The site considered here on HPr, a bacterial phosphocarrier protein, posed a problem of mixed chemistry. Exposed valine, leucine and methionine side chains on its helices lay among serines, lysines and an arginine, so a binder had to cover nonpolar surface while accommodating polar and positively charged neighbours. The binder was a nanobody, altered by one swap at a time, and each design was compared with the best so far, the incumbent. All structures and binding outcomes were computed, with designs ranked by a score for the predicted interface, and none was measured experimentally.

HPr sequence: MKKFEYVIKEPVGIHARPASLLVKEASKFKSNIIIFRDEENANVKRLMSLMALGIKCSETVKFEVEGEDEEIAAEQMEKFCQLNL

Starting nanobody sequence: QVQLQESGGGLVQTGGSLRLSCKASGRFSKIFVMAWSRQAPGKQREFVASIFLKQDITYYSGSVKGRFTVSRDNAKETVYLQMNDLKPEDSAVYYCAADENPDVEPYSLDYDYWGRGTQVTVSS

Here is the predicted structure of the unmutated complex.
Amino acid sequence: MKKFEYVIKEPVGIHARPASLLVKEASKFKSNIIIFRDEENANVKRLMSLMALGIKCSETVKFEVEGEDEEIAAEQMEKFCQLNL
Amino acid sequence: QVQLQESGGGLVQTGGSLRLSCKASGRFSKIFVMAWSRQAPGKQREFVASIFLKQDITYYSGSVKGRFTVSRDNAKETVYLQMNDLKPEDSAVYYCAADENPDVEPYSLDYDYWGRGTQVTVSS
Repeated sequence: MKKFEYVIKEPVGIHARPASLLVKEASKFKSNIIIFRDEENANVKRLMSLMALGIKCSETVKFEVEGEDEEIAAEQMEKFCQLNL
Repeated sequence: QVQLQESGGGLVQTGGSLRLSCKASGRFSKIFVMAWSRQAPGKQREFVASIFLKQDITYYSGSVKGRFTVSRDNAKETVYLQMNDLKPEDSAVYYCAADENPDVEPYSLDYDYWGRGTQVTVSS
């Protein structure tokens, strides 16, 4: 299992457009990818669950990545956040 | 129960266009997501495109992005797949799929309802 944290810089947070792009990136990998907002969590590959978290700009989120491609998936997901969120 | 019927397939030359239709009968108002997949002879079924009907959010496989467009007509209870710049590699049986559960992975083929398919053949 790989873990990282990220502080959201996207002004609208993880709303429709950023959420749809995050889902697209996560869907490239076989690993299970879970995002945490405090006590709540969602499977990043599931658009509606992700949007339901209501993650906003300046919030810190945690990712947990587990699977056969977890190292590459976590690296690419963190890079995606840095470039797009 | 939802029944899905694809139409609009046929024979087209390379570079041509087709528009597929998927009519959902029974419970269209209950459908949250619809998708298109395809299967060529001797290959596994692959994801093509999906649409979350309430949010109007779409996803495309990399092989069709920029060439194919999903749209819908709620009054006709129909989703469309506009296929432009068709290539021989796009030849397949195209299947419509749907789910009433919003908590699906948009790139997966894990859908509750499936149509019978429509053949698309792209000639050289």

Residues were numbered sequentially along each chain, without an antibody numbering scheme. In the starting model, the nanobody's CDR2 loop lay against Ser20, Val23, Leu47 and Met48 of HPr. Its CDR3 loop reached the target's Val23, Lys24 and Ser27, along with much of the stretch from Asn43 to Ser49. Every swap below was made in the nanobody.

## Design 1: Tyr59→Phe

Tyr59→Phe, in CDR2, was superior by the score to the starting design and became the incumbent. The tyrosine had packed against HPr Ser20 and Val23 and formed a hydrogen bond to the Ser20 backbone. Phenylalanine gave up that bond, kept both packing contacts and also reached the target's Leu47. A wholly nonpolar ring apparently suited this patch better than one whose hydroxyl had to be stripped of water and positioned.

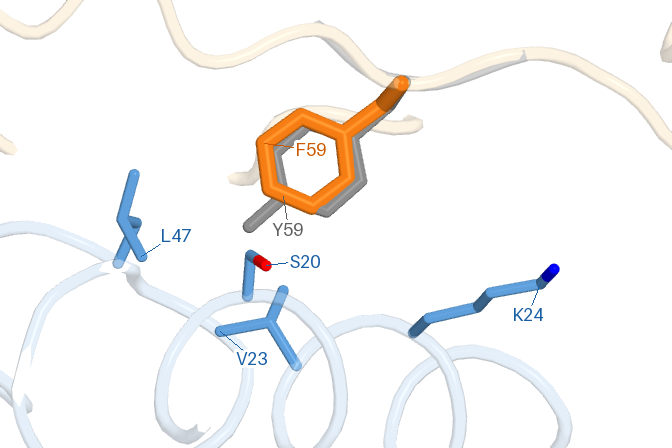
Tyr59→Phe beside HPr Ser20, Val23, Lys24 and Leu47, with the old side chain in gray, the new one in orange and target residues in blue. The close-ups each come from a single predicted structure, whose polar contacts are dashed; a bond that most other predictions lack is treated as absent in the text.

## Design 2: Pro106→Val

Adding Pro106→Val in CDR3 gave a superior score, and this swap was also carried forward. Proline had rested on HPr Val23, whereas valine packed against both Val23 and Leu47 and made a backbone-to-backbone hydrogen bond with the target's Lys45. Unlike proline, valine has an amide hydrogen to donate, which may explain the new bond. Elsewhere, Phe59 gained contact with HPr Lys24, and the nanobody's Lys65 no longer lay close to that like charge, although Asp103 lost its salt bridge to HPr Arg46.

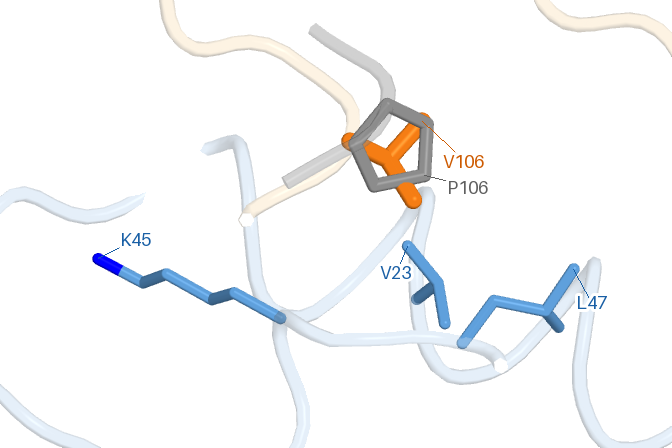
Pro106→Val with HPr Val23, Lys45 and Leu47.

## Design 3: Thr58→Val

Thr58→Val, in CDR2, was about level with the incumbent by the score and was not retained. Threonine had only grazed HPr Lys24, and the similarly sized valine made no consistent contact with the target. Phe59 lost its packing on that lysine and the nanobody's Lys65 drew near it again, which suggested that neither shift mattered much by itself.

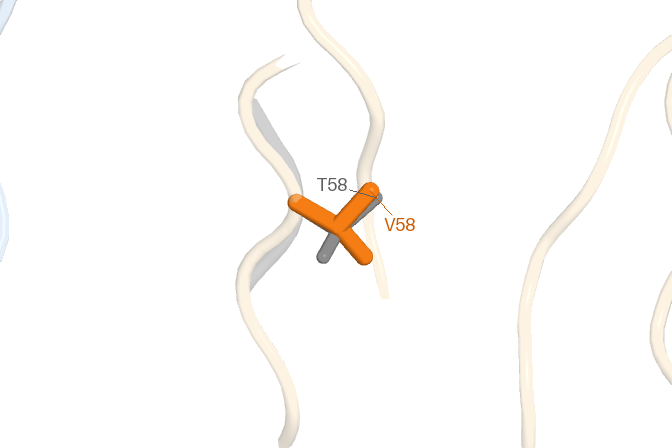
Thr58→Val, with no HPr residue near enough to be drawn.

## Design 4: Phe59→Tyr

The reversion Phe59→Tyr proved far inferior by the score. The hydroxyl recovered its hydrogen bond to the HPr Ser20 backbone, and the ring still met Ser20, Val23 and Leu47, though no longer Lys24. Val106, however, lost its contact with the target's Leu47. Satisfying the hydroxyl may have placed the ring in a way that disturbed the neighbouring nonpolar packing.

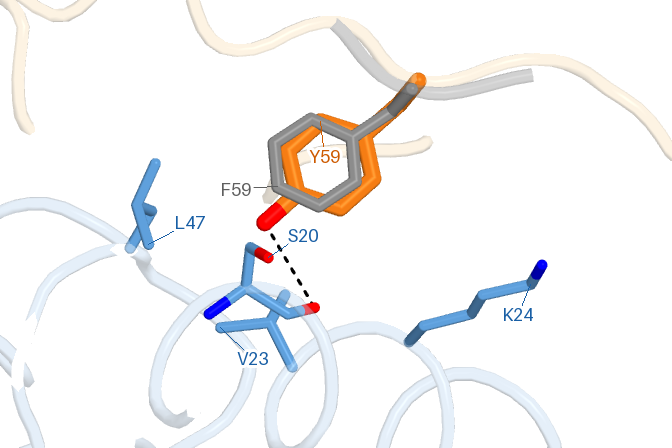
Phe59→Tyr with HPr Ser20, Val23, Lys24 and Leu47.

## Design 5: Tyr107→Arg

With Tyr107→Arg in CDR3, the design was far inferior to the incumbent by the score. Tyrosine had lain against HPr Lys24 and Ser27, but arginine kept only Ser27, and the adjacent Val106 came away from the target's Leu47. An aromatic ring can support the hydrocarbon stem of a lysine, whereas arginine brought flexibility and a like charge, both probably unwelcome here.

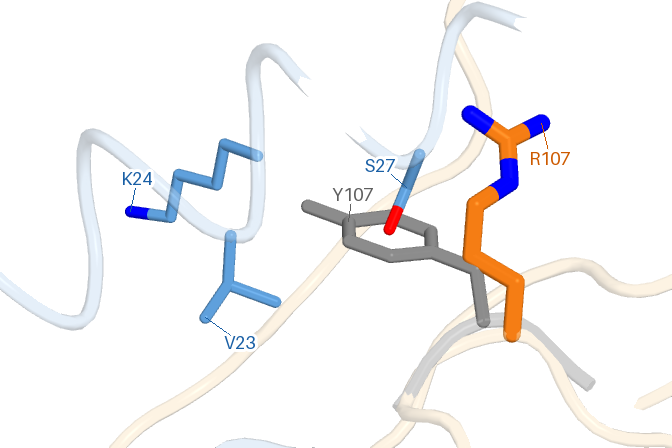
Tyr107→Arg with HPr Val23, Lys24 and Ser27.

## Design 6: Phe59→Asp

Phe59→Asp also yielded a far inferior score. Phenylalanine had covered HPr Ser20, Val23, Lys24 and Leu47, but with aspartate the complex could not be modelled reliably, so no new contacts could be assigned. A short carboxylate was presumably too small and too costly to dehydrate against valine and leucine, even with a lysine nearby.

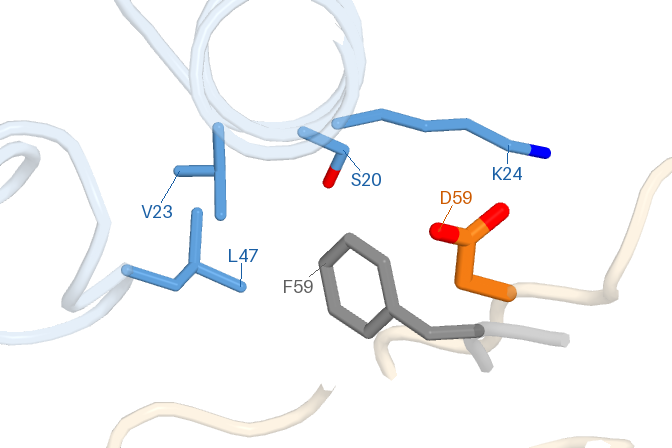
Phe59→Asp with HPr Ser20, Val23, Lys24 and Leu47.

## Design 7: Gln55→Ser

By the score, the CDR2 swap Gln55→Ser was inferior to the incumbent. Glutamine had packed against HPr Met48, while serine had no persistent contact with the target. Although glutamine is polar at its tip, it has the length to lie along a methionine, and the shorter side chain probably left Met48 less well covered.

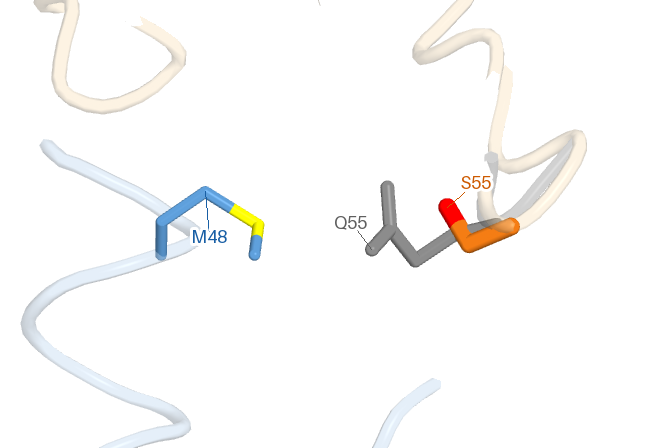
Gln55→Ser with HPr Met48.

## Design 8: Val104→Ile

Val104→Ile, in CDR3, was superior by the score and joined Phe59 and Val106 in the incumbent. Both side chains only brushed HPr Lys45, Arg46 and Leu47, so the contacts did not explain the gain. The extra carbon might have improved packing within the loop, but this remained conjecture.

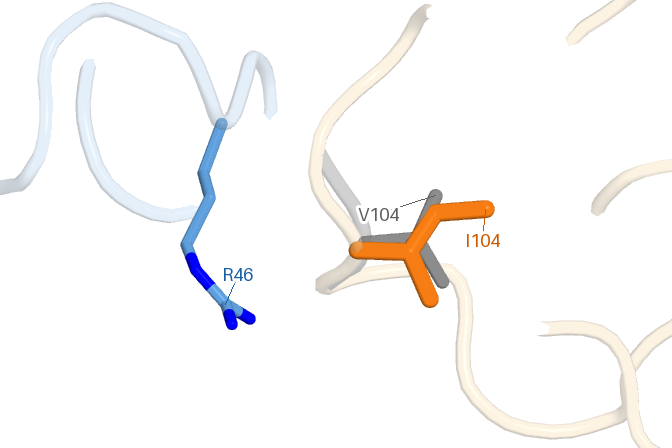
Val104→Ile with HPr Arg46.

## Design 9: Phe59→Ile

Phe59→Ile produced a design far inferior by the score to the new incumbent. Where the ring had packed against HPr Ser20, Val23, Lys24 and Leu47, isoleucine merely skimmed Ser20 and Leu47. New contacts from Ile57 to the target's Met51 and from Tyr107 to its Val23 did not compensate. Hydrophobicity alone thus seemed insufficient at a position that favoured the reach and flat face of a phenyl ring.

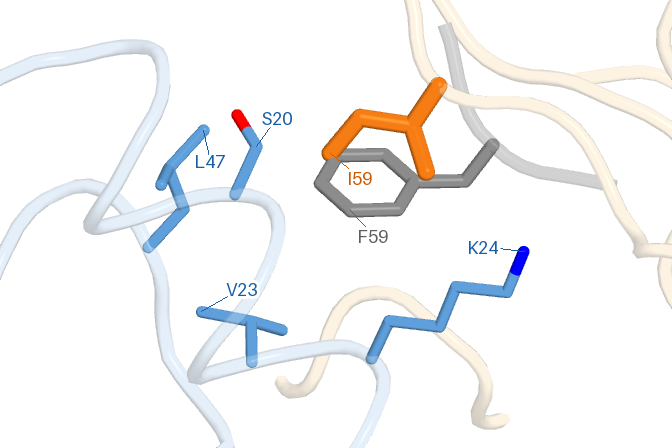
Phe59→Ile with HPr Ser20, Val23, Lys24 and Leu47.

## Design 10: Asp103→Gln

The score for Asp103→Gln, in CDR3, was inferior to the incumbent's. Glutamine preserved both of the aspartate's hydrogen bonds, one through the backbone to HPr Arg46 and the other to HPr Ser49, so the direct contacts left the loss unexplained. Elsewhere, the nanobody's Phe32 met the target's Met48, and Phe59 parted from Lys24. A negative charge may have been useful near Arg46, even though the incumbent showed no salt bridge there.

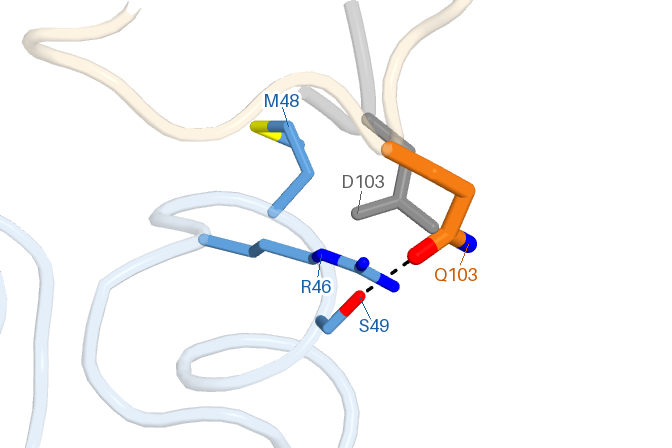
Asp103→Gln with HPr Arg46, Met48 and Ser49.

## Design 11: Tyr107→Leu

Tyr107→Leu was inferior by the score. Like arginine, leucine retained HPr Ser27 but lost Lys24, and Val106 again separated from the target's Leu47. Asp103 regained its salt bridge with HPr Arg46 without rescuing the design. Since leucine is uncharged, repulsion could not be the whole explanation at this position, and the size and shape of the tyrosine ring probably mattered too.

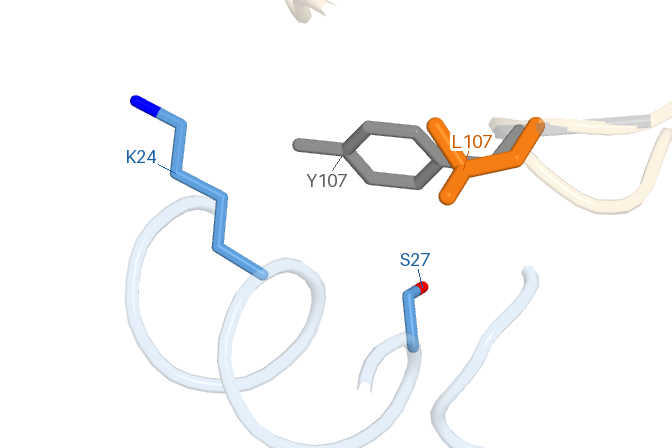
Tyr107→Leu with HPr Lys24 and Ser27.

## Design 12: Val106→Asp

Val106→Asp left the design far inferior by the score. Aspartate kept the contact with HPr Val23 and the backbone bond with Lys45, but replaced packing on Leu47 with a hydrogen bond to that residue's backbone. The salt bridge from Asp103 to HPr Arg46 also reappeared. These polar gains apparently could not repay the cost of placing a charge between two hydrophobic side chains.

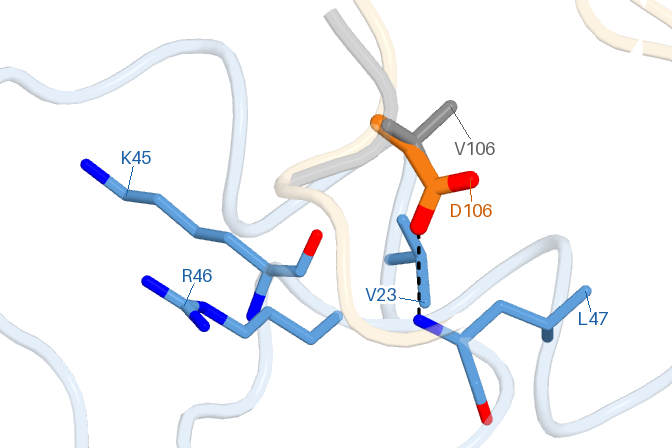
Val106→Asp with HPr Val23, Lys45, Arg46 and Leu47.

## Design 13: Tyr107→His

Judged by the score, Tyr107→His was far inferior to the incumbent. Histidine touched HPr Ser27 but not Lys24, and Val106 once more lost the target's Leu47. Ile57 gained contact with HPr Ser20 and Asp103 paired with Arg46, yet these did not offset the losses. The smaller, more polar ring seemed unable to span the surface that tyrosine had covered, despite being aromatic.

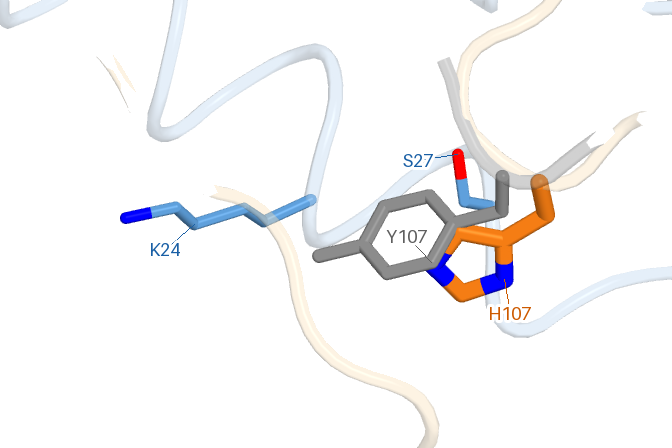
Tyr107→His with HPr Lys24 and Ser27.

## Design 14: Ile57→Val

Shortening a CDR2 side chain through Ile57→Val gave an inferior score. In the incumbent, isoleucine packed against HPr Ala16 and Leu47, whereas valine made only glancing contact with Ala16 and Ser20. The Asp103 salt bridge to HPr Arg46 returned here too. One carbon appeared to make the difference between reaching Leu47 and falling short of it.

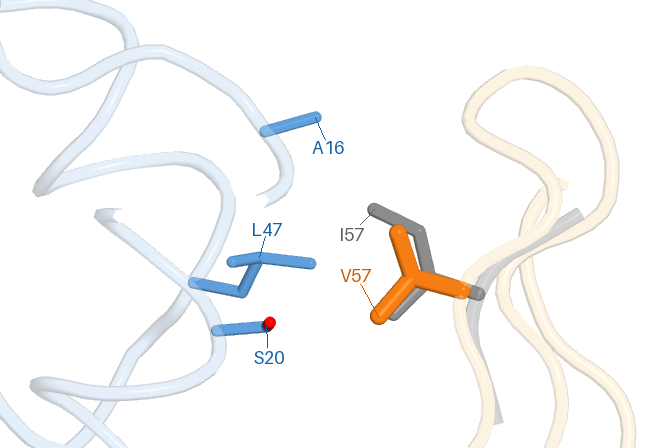
Ile57→Val with HPr Ala16, Ser20 and Leu47.

## Design 15: Asp103→Gly

Asp103→Gly ranked as inferior by the score. The backbone hydrogen bond to HPr Arg46 survived removal of the side chain, but the bond to HPr Ser49 did not. Because glutamine had kept that bond and still fallen behind, the missing negative charge was a plausible common cause. Glycine may also have loosened the loop.

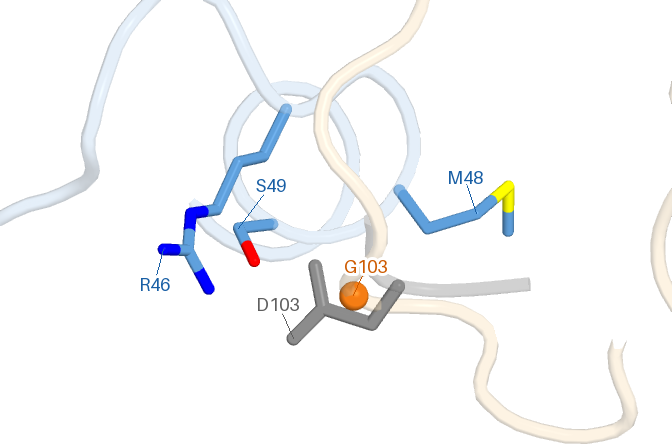
Asp103→Gly with HPr Arg46, Met48 and Ser49.

## Design 16: Tyr107→Arg with Ile104 present

Tyr107→Arg, repeated on the incumbent that now carried Ile104, was again far inferior by the score. Arginine held HPr Ser27 but lost Lys24, and Val106 left the target's Leu47, while Ile57 picked up Ser20. Every replacement of Tyr107 had thus broken the same two contacts, suggesting that the tyrosine both covered Lys24 and helped to seat its neighbour.

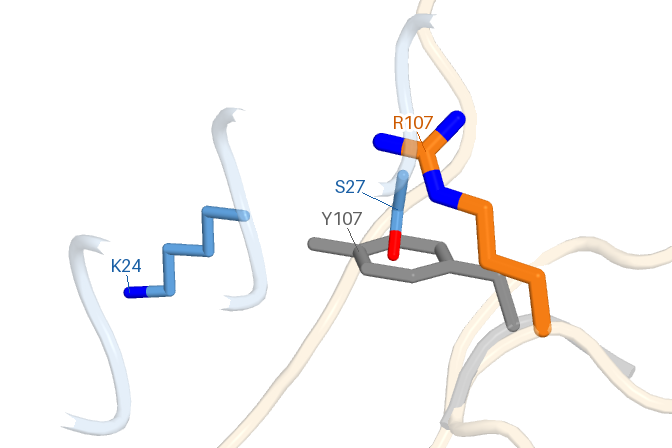
Tyr107→Arg in the Ile104 background, with HPr Lys24 and Ser27.

## The resulting design and the demands of the site

The best design overall was design 8, carrying Tyr59→Phe/Val104→Ile/Pro106→Val. It was far superior to the starting nanobody by the score, and its interface was predicted with confidence.

Final nanobody sequence: QVQLQESGGGLVQTGGSLRLSCKASGRFSKIFVMAWSRQAPGKQREFVASIFLKQDITFYSGSVKGRFTVSRDNAKETVYLQMNDLKPEDSAVYYCAADENPDIEVYSLDYDYWGRGTQVTVSS

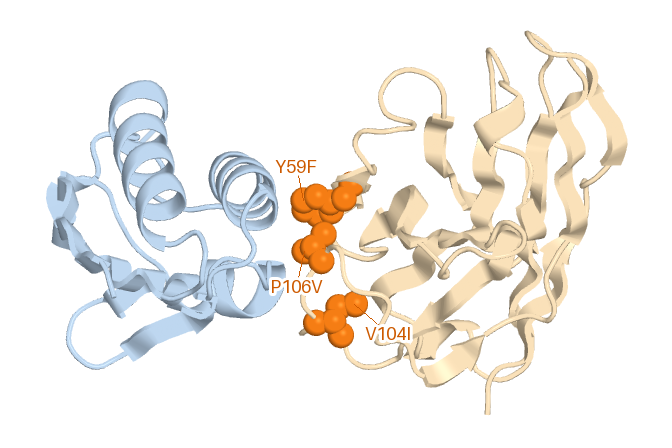
The final complex, with HPr in pale blue, the nanobody in pale orange and the side chains that differ from the start as orange spheres.

The predictions favoured close nonpolar coverage of HPr Val23 and Leu47. In the nanobody this meant a phenyl ring at position 59, a valine at 106 that could also bond to the target's Lys45 backbone, and the full length of isoleucine at 57. Tyrosine was preferred at 107, across HPr Lys24 and Ser27, and glutamine over serine at 55, where it joined Phe52 and Pro102 around HPr Met48. Beside the target's basic loop, the models favoured aspartate at 103, while the unvaried Glu105 bonded to HPr Asn43 and lay against Lys45 and Arg46. Isoleucine was preferred to valine at 104 for unclear reasons, and position 58 accepted either threonine or valine.

The predictions argued against a carboxylate at 59 or 106, a hydroxyl on the ring at 59, a positive charge at 107, and smaller side chains at 55, 57, 59 or 107. Above all, they disfavoured gaining a hydrogen bond or salt bridge at the expense of packing around HPr Leu47.